Engineer: The target is a chromo domain-containing protein from Gemmatimonadota.

Target sequence: MKDATLGGYIREHERPPAFEGRDGDSYTVEIITELSDEGTWCAYLFFLRWEGDEPIGHVESEYLVEAATEAAVRAEVGKLTLHEVRRVLDGLVSG

Starting nanobody, numbered sequentially along the chain: EVQLVESGGGLVEAGGSLRLSCVASGLTSRIIIMAWFRQVPGQEREFVSHINVSGGSTYYADSVKGRFTISRDNAKNAMYLQMNELKPDDTAVYYCAAIVKYPGSSGGGRVEYFWGQGTQVTVSS

Modelled complex:
């Protein structure tokens, strides 16, 4: 079986997936889309860091995708596998 | 800065319903998540629910799943919490929170929480 994708996980479970980062903390991931000043859409991964039930911080990737519509950038980021998403997180929390 | 004003709290009989509102003003374009927390005096603040501003994804504490529904009105910068089947254990001060991201240098940006002053919900048995 292929690894589940970020978009597939969210659709199936109706919630963002959670990860334990290499720093030992718990993270959830969201896809954030933004409209640029030039009129194109960009998307990146936003990881919310949790302590118990309280969000206490975040890490975020650089823009991963640019396209003409919000739906396009969201769909493209959603094709990342959960393994690839974890790899992005681990790269952001290395210290 | 973001300012948050909660409303809709009050006294309700067990089994009843309330709808909380939270209106955000100020630098609202950087809000990424809006959330509800609650606190009983002498206890730690408890997460209730959040909603992702960009995609509308929702998340609920187990204690409220199926009874509470979070929603958002983008045009009004408002968030709502519909609370059904209320129980005495739901009695608390409910706080609206906005999680705002700031650009960071290395390794990620900061979040900052902006909090309302809270609205009391009291559920009588």
């Amino acid at each position: 079986m292929k690894d589940a994708t970020l978009g597939g996980y969210i659709r199936e479970h109706e919630r963002p997936p959670a990860f334990e980062g290499r720093d030992g903390d718990s993270y959830t991931v969201e896809i954030i889309t933004e409209l640029s000043d030039e009129g194109t859409w960009c998307a990146y991964l936003f990881f919310l860091r949790w302590e118990g039930d309280e969000p206490i911080g975040h890490v975020e990737s650089e823009y991963l995708v640019e396209a003409a519509t919000e739906a396009a950038v969201r769909a493209e980021v959603g094709k990342l596998t959960l393994h690839e998403v974890r790899r992005v997180l681990d790269g952001l929390v290395s210290g | 800065e973001v300012q948050l004003v909660e409303s809709g709290g009050g006294l309700v009989e067990a089994g009843g319903s309330l709808r909380l509102s939270c209106v955000a003003s100020g630098l609202t374009s950087r809000i990424i998540i809006m959330a509800w927390f609650r606190q009983v005096p002498g206890q730690e603040r408890e997460f209730v629910s959040h909603i992702n501003v960009s995609g509308g994804s929702t998340y609920y504490a187990d204690s409220v799943k199926g009874r509470f529904t979070i929603s958002r009105d983008n045009a009004k910068n408002a968030m709502y919490l519909q609370m059904n089947e209320l129980k005495p254990d739901d009695t608390a001060v409910y706080y609206c929170a906005a999680i705002v991201k700031y650009p960071g240098s290395s390794g990620g940006g900061r979040v900052e929480y902006f909090w309302g002053q809270g609205t009391q919900v009291t559920v009588s048995s």

Analyst: All the structures and binding changes discussed here come from computation, not measurement.

Engineer: What does Y113F do in the binder's CDR3?

Analyst: Predicted affinity is higher, and this mutant becomes the current lead. The starting design has no reliable pose, whereas Phe113 rests against the target's Leu48 and Pro55. Removing the hydroxyl probably suits that nonpolar patch.

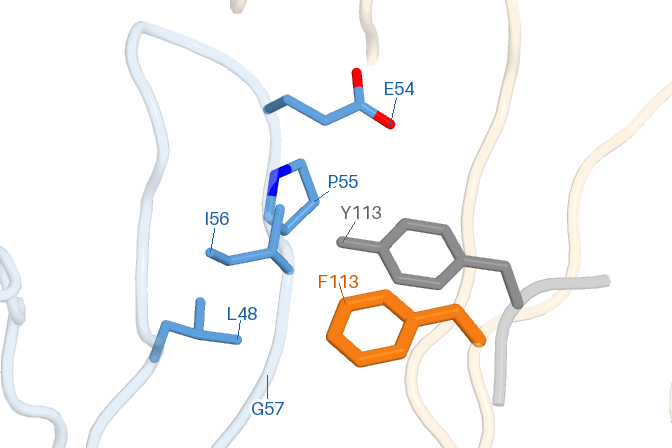
Y113F near target Leu48 and Pro55, with the old side chain gray, the new one orange and target residues blue. Throughout, dashed lines are the polar contacts of just the one model drawn; the text goes by what most predictions agree on, which may be fewer bonds.

Engineer: What about S54D in CDR2 together with F113M?

Analyst: The modelled interface deteriorates sharply, leaving no dependable pose. In the lead, Ser54 fits against target Ile32 and Thr33, hydrogen-bonding to the Thr33 backbone and, through its own backbone, to Arg74. Aspartate may be awkward near so many target carboxylates, or flexible methionine may replace the ring poorly.

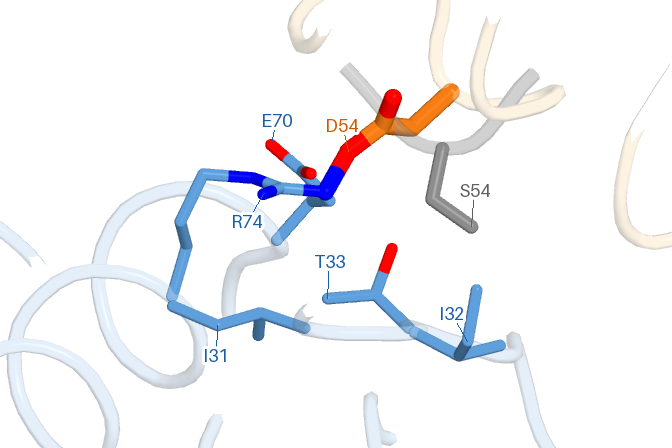
S54D with target Ile32, Thr33, Glu70 and Arg74.

Engineer: And G55R/Y59V/G107R, spanning CDR2 and CDR3?

Analyst: That is predicted to bind far more weakly, with no convincing placement. Both glycines only graze the target in the lead, but Tyr59 lies against target Arg15, Pro16 and Glu30 and hydrogen-bonds to the last. Valine probably lacks that reach, though the arginines could also crowd the interface or distort their loops.

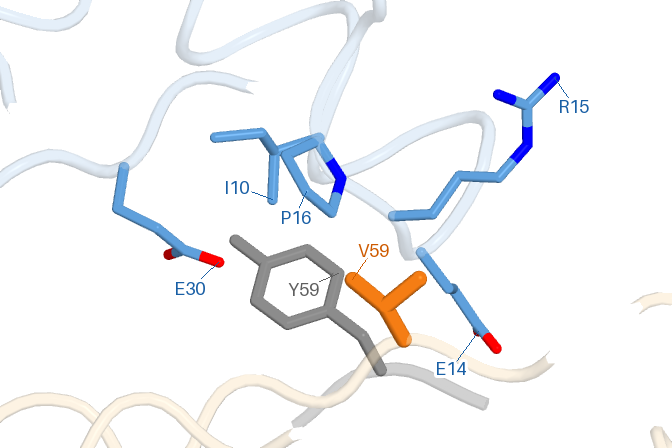
Y59V beside target Arg15, Pro16 and Glu30.

Engineer: How does S54N fare alone?

Analyst: Predicted affinity is lower. Asn54 keeps the hydrogen bonds to the target's Thr33 backbone and Arg74, but loses serine's packing on Ile32 and Thr33. That suggests the close fit matters as well as the bonds.

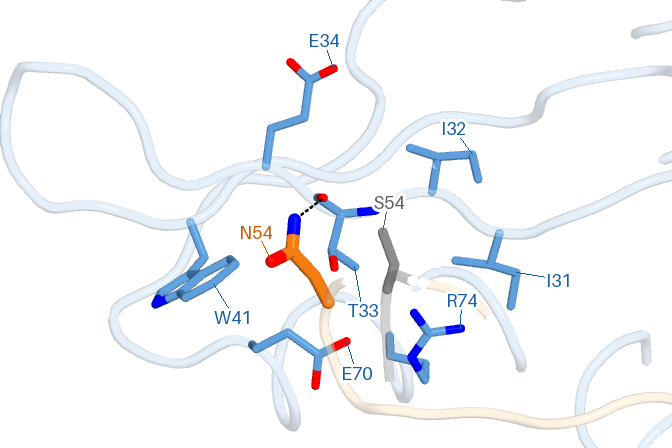
S54N with target Ile32, Thr33 and Arg74.

Engineer: What happens with K101V/S106N/V111F, all in CDR3?

Analyst: The modelled interface deteriorates severely, and the pose becomes uncertain. In the lead, Lys101 hydrogen-bonds to target Tyr44 and lies against Glu60, Val111 sits on target Phe46 and His58, and Ser106 makes little contact. Losing a positive charge beside an acidic surface could hurt, as could forcing a ring into valine's space.

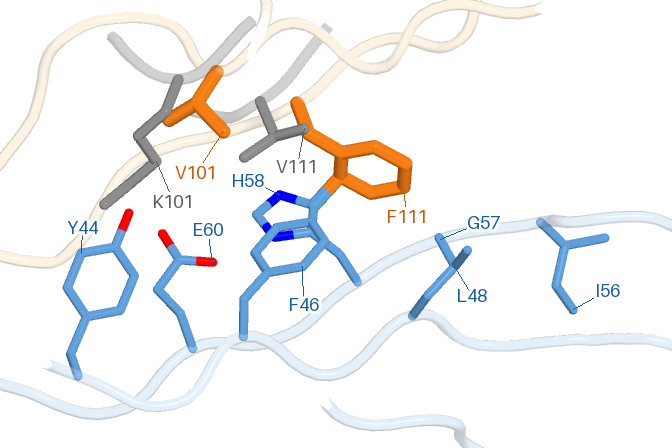
V111F and K101V near target Tyr44, Phe46, His58 and Glu60.

Engineer: Suppose I33E in CDR1 is paired with Y59I.

Analyst: Predicted affinity is much lower, and no trustworthy pose emerges. The binder's Ile33 packs against target Glu30 and Phe46, so glutamate would put a negative charge between an acid and a nonpolar ring. Tyr59's ring and hydroxyl go too, so either substitution could be responsible.

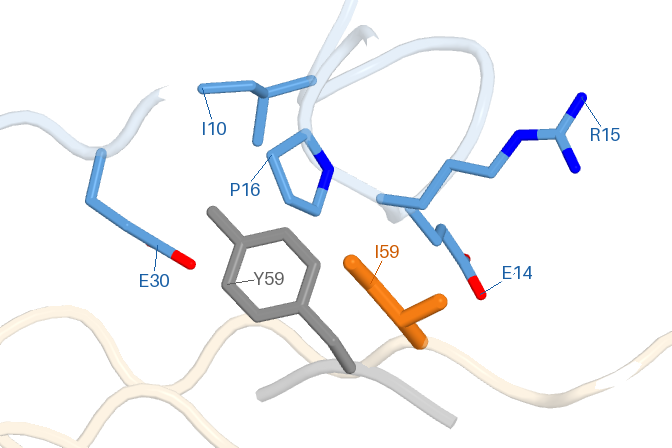
Y59I near target Arg15, Pro16 and Glu30.

Engineer: What comes of S57D/V111T, in CDR2 and CDR3?

Analyst: This mutant is predicted to bind far more tightly and becomes the current lead. Thr111, about the size of valine, retains the packing on target Phe46 and His58 and adds a hydrogen bond to Glu60. Binder Lys101 gains a salt bridge to that glutamate but loses its bond to target Tyr44, and binder Asp62 loses a salt bridge to target Arg15. Asp57 only brushes target Ile10, where serine had no stable contact. Threonine is the likelier contributor, although the pair isn't separated.

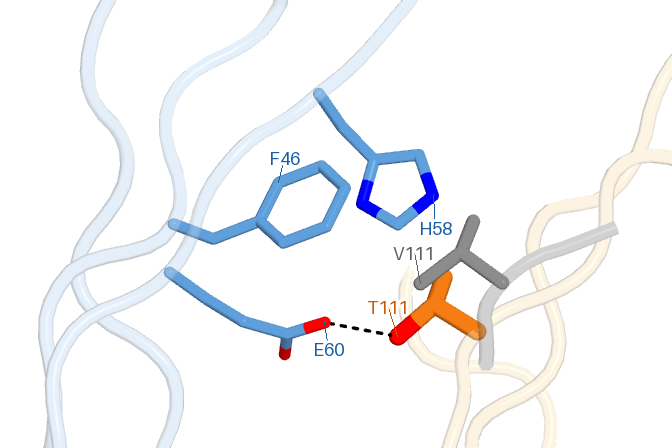
V111T with target Phe46, His58 and Glu60.

Engineer: How about R30Y in CDR1?

Analyst: Predicted affinity is far lower. Arg30 lies against target Glu34, while tyrosine finds no lasting contact, and the salt bridge from binder Lys101 to target Glu60 disappears. The ring may unsettle the neighbouring loops, but the contacts don't establish that.

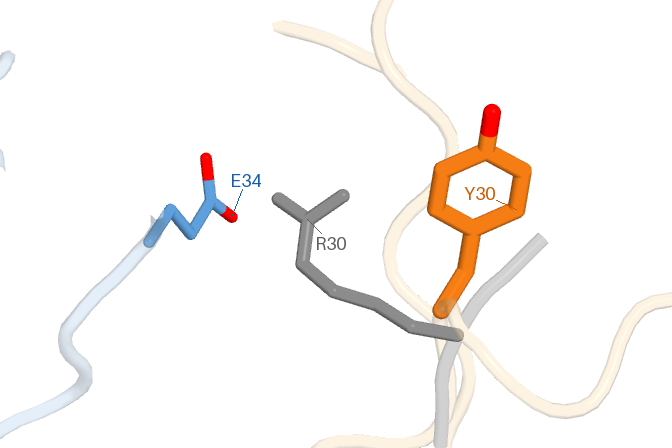
R30Y and target Glu34.

Engineer: And R30S/Y59F/K101R, one substitution in each CDR?

Analyst: The modelled interface improves, making this the current lead. Phe59 keeps tyrosine's packing on target Glu14, Arg15 and Pro16 and adds Ile10. Arg101 trades lysine's salt bridge with target Glu60 for one with Glu34, and leans on Tyr44. Ser30 has no persistent contact, so Arg30 is dispensable in this combination, perhaps because Arg101 now engages Glu34.

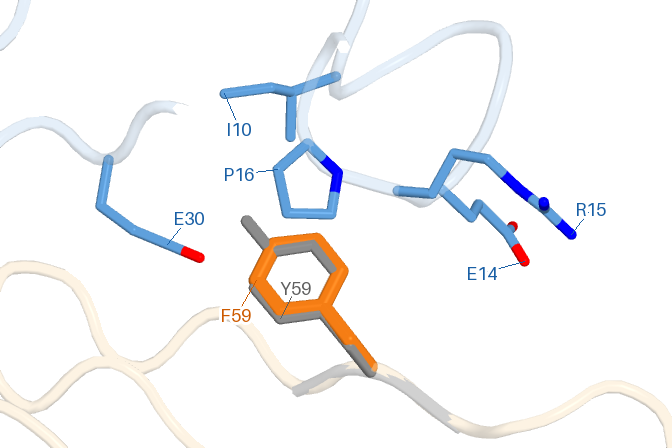
Y59F beside target Ile10, Glu14, Arg15 and Pro16.

Engineer: What do P103N/F113L do to CDR3?

Analyst: The mutant is predicted to bind more weakly, so the lead stays. Phe113 covers target Leu48, Pro55 and His58, whereas leucine only skims Pro55. Pro103's faint contact with target Glu34 goes, as does binder Ser54's bond to the target Thr33 side chain, and binder Thr111 swaps packing on target His58 for a hydrogen bond. Losing the broad ring is a plausible cause, though proline may also shape the loop.

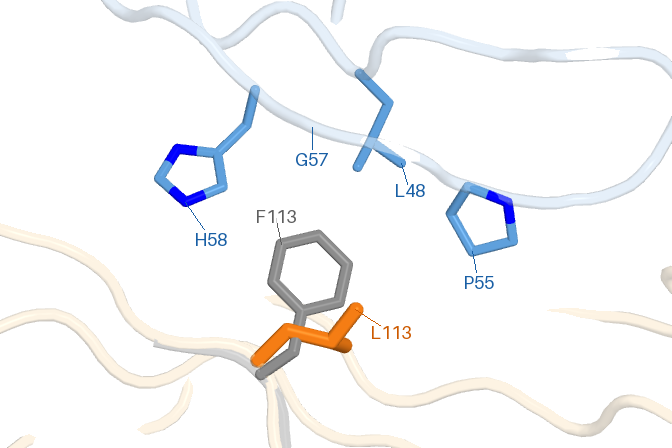
F113L near target Leu48, Pro55 and His58.

Engineer: Where does G55L/F59I/P103I land?

Analyst: Predicted affinity is lower. Leu55 gains packing on target Ile31 and Arg74, but binder Ser54 slips off target Ile32, and Ile103 remains peripheral. Ile59 holds only target Pro16, losing Ile10, Glu14 and Arg15. A branched side chain seems unable to span that patch, although its effect isn't isolated.

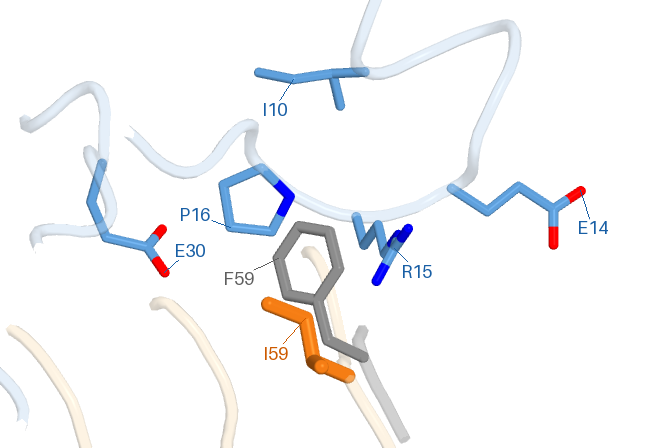
F59I with target Ile10, Glu14, Arg15 and Pro16.

Engineer: What about S54Q?

Analyst: Predicted affinity is essentially unchanged, and the lead keeps serine. Gln54 gives up the contacts with target Ile32 and Thr33 and reaches Trp41 and Glu70 instead. Meanwhile binder Ile33 gains packing on target Ile32, and binder Asn52 bonds to target Arg74. These gains may offset the losses, so small size isn't essential here.

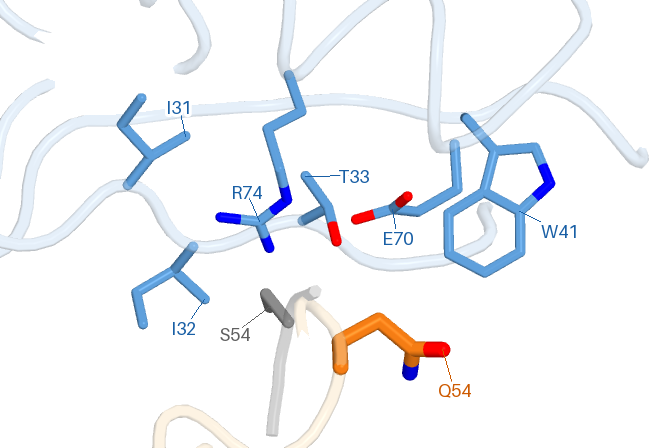
S54Q among target Ile32, Thr33, Trp41 and Glu70.

Engineer: How does G107Y/T111N behave?

Analyst: The modelled interface deteriorates badly. Asn111 makes no sustained contact, losing threonine's packing on target Phe46 and His58 and its hydrogen bonds to His58 and Glu60. Tyr107 reaches target Arg49 and Val59, and binder Ser106 bonds backbone to backbone with target Glu60, among other shifts. CDR3 appears to be repositioned, which either substitution might cause.

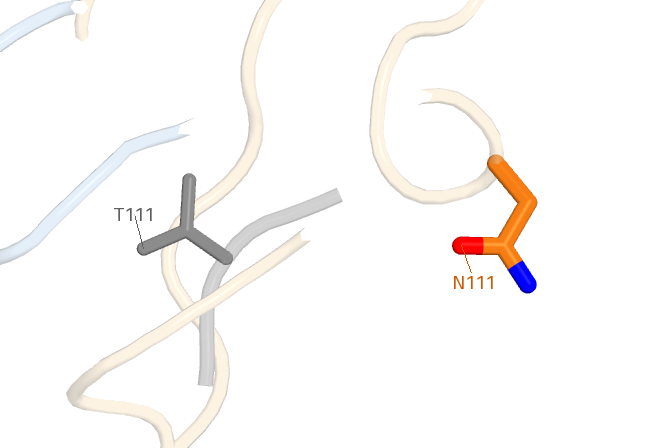
T111N, with the old binder laid onto the new pose and no target residue near enough to draw.

Engineer: And S54N combined with R101I?

Analyst: It is predicted to bind much more weakly. Ile101 hardly reaches target Glu34 and Tyr44, so arginine's salt bridge and packing are gone. Asn54 again loses the fit against target Ile32 and Thr33. Binder Asp57 gains a salt bridge to target Arg74, apparently too little to compensate. Since S54N already hurt an earlier lead, both substitutions may contribute.

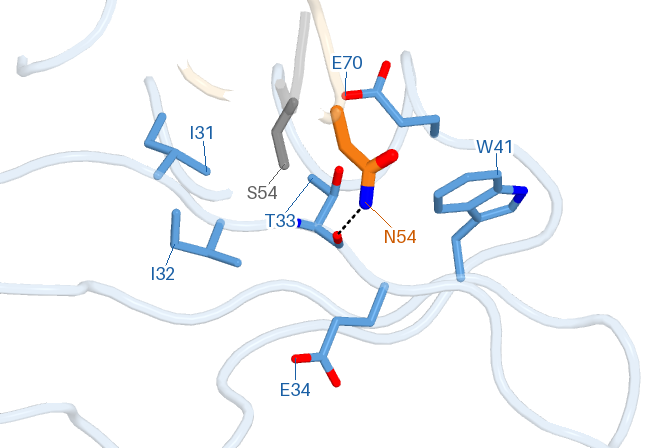
S54N near target Ile32, Thr33 and Glu34.

Engineer: What is the effect of H50R/F59T in CDR2 with I99T in CDR3?

Analyst: Predicted affinity is substantially lower. Arg50 turns histidine's hydrogen bond with target Glu30 into a salt bridge, but Thr59 loses target Ile10 and Glu14, and Thr99 keeps target Phe46 while losing Leu48. Binder Ser54 also drops a bond to target Thr33. The lost nonpolar coverage may outweigh the new charge pair, or arginine may itself fit poorly.

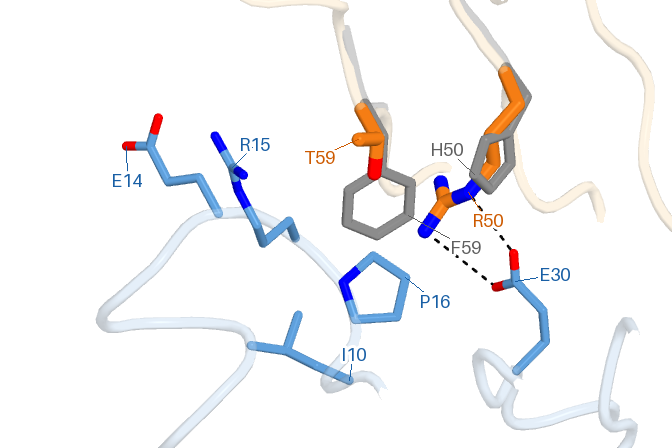
F59T and H50R with target Ile10, Glu14, Arg15, Pro16 and Glu30.

Engineer: What about S54N/G107L?

Analyst: The modelled interface deteriorates greatly. Asn54 picks up target Trp41 and Arg74 but loses packing on Ile32 and Thr33, and binder Asn52 loses its bond to the target Ile31 backbone. Leu107, like glycine, scarcely meets the target. The contacts don't fully explain so large a drop; CDR3 may need glycine's flexibility.

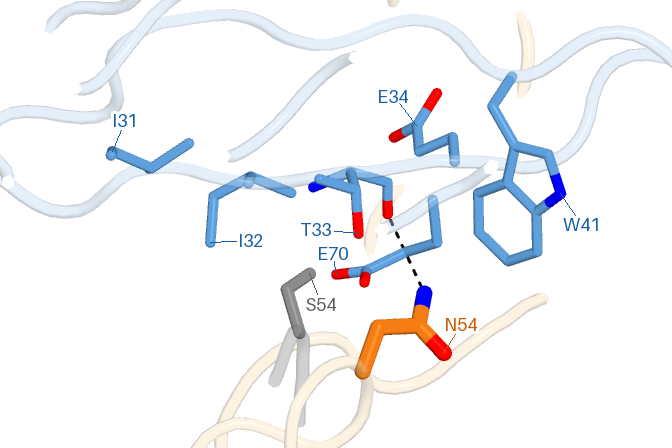
S54N alongside target Ile31, Ile32, Thr33 and Trp41.

Engineer: How do D57I/R101Y/P103Y fare together?

Analyst: That mutant is predicted to bind far more weakly and has no reliable pose. Asp57 and Pro103 make only glancing contacts in the lead, so the clearest casualty is Arg101's salt bridge with target Glu34. Two new rings could also crowd CDR3.

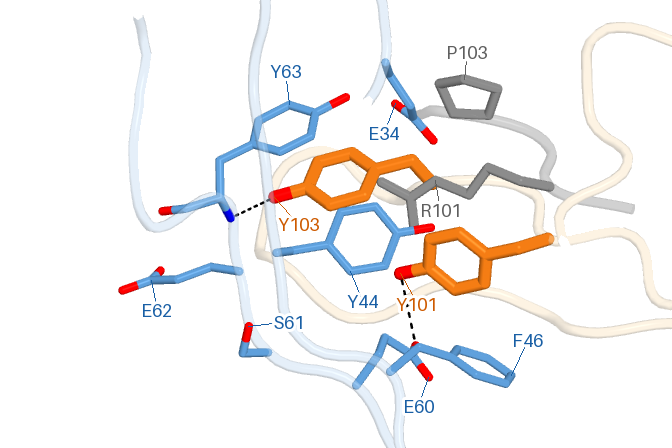
R101Y and P103Y near target Glu34, Tyr44, Glu60 and Tyr63.

Engineer: And R101D by itself?

Analyst: Predicted affinity is much lower. Asp101 hydrogen-bonds to target Tyr44, but puts a negative charge close to Glu34, where arginine forms a salt bridge. Nearby, binder Thr111 rearranges its contacts with target His58 and Glu60. This single substitution is the strongest evidence that the site favors positive charge.

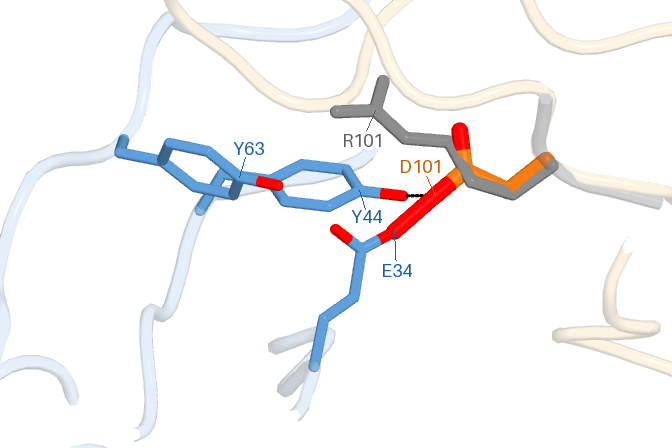
R101D with target Glu34, Tyr44 and Tyr63.

Engineer: What happens with F59Y/T111V, restoring two starting residues?

Analyst: The modelled interface deteriorates. Tyr59 retains target Glu14, Arg15 and Pro16 but loses Ile10. Val111 still packs on target Phe46 and His58, without the hydrogen bonds to His58 and Glu60. That fits the earlier gains, though it doesn't show how much each position contributes.

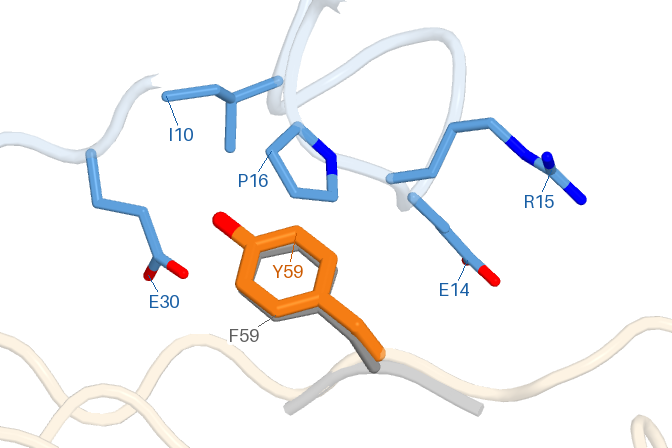
F59Y beside target Ile10, Glu14, Arg15 and Pro16.

Engineer: Which design is best overall?

Analyst: The current lead, carrying R30S/S57D/Y59F/K101R/V111T/Y113F. It is predicted to bind far more tightly than the start, with a confidently modelled interface.

Its sequence is: EVQLVESGGGLVEAGGSLRLSCVASGLTSSIIIMAWFRQVPGQEREFVSHINVSGGDTFYADSVKGRFTISRDNAKNAMYLQMNELKPDDTAVYYCAAIVRYPGSSGGGRTEFFWGQGTQVTVSS

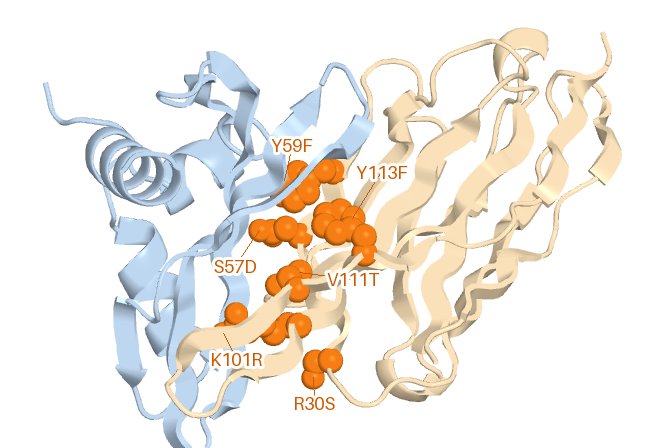
The final complex, with the target pale blue, the binder pale orange and side chains that differ from the start as orange spheres.

Engineer: So what does this target want from a binder?

Analyst: The predictions favor nonpolar coverage of its exposed strands, with polar partners for the surrounding glutamates. Binder Phe113 covers target Leu48, Pro55 and His58, Ile99 meets Phe46 and Leu48, and the binder's Ile32 and Ile33 also rest on Phe46. Framework Phe37 and Trp115 pack on target Pro55, while Phe47 contacts target Asp53. A second ring, binder Phe59, spans target Ile10 and Glu14 through Pro16.

For polar contacts, they favor a long, positive side chain at binder position 101, paired with target Glu34, and a compact threonine at 111 that both packs and bonds to target Glu60. Binder His50 and Asn52 supply hydrogen bonds to target Glu30. At binder position 54, serine and glutamine do about equally well, and asparagine less well.

The clearest things to avoid in the binder are negative charge at 101 and tyrosine at 30. Mutants that remove the ring at 59 or 113, the positive charge at 101, or the glycine at 107 also have lower predicted affinity, though that evidence comes from combined substitutions.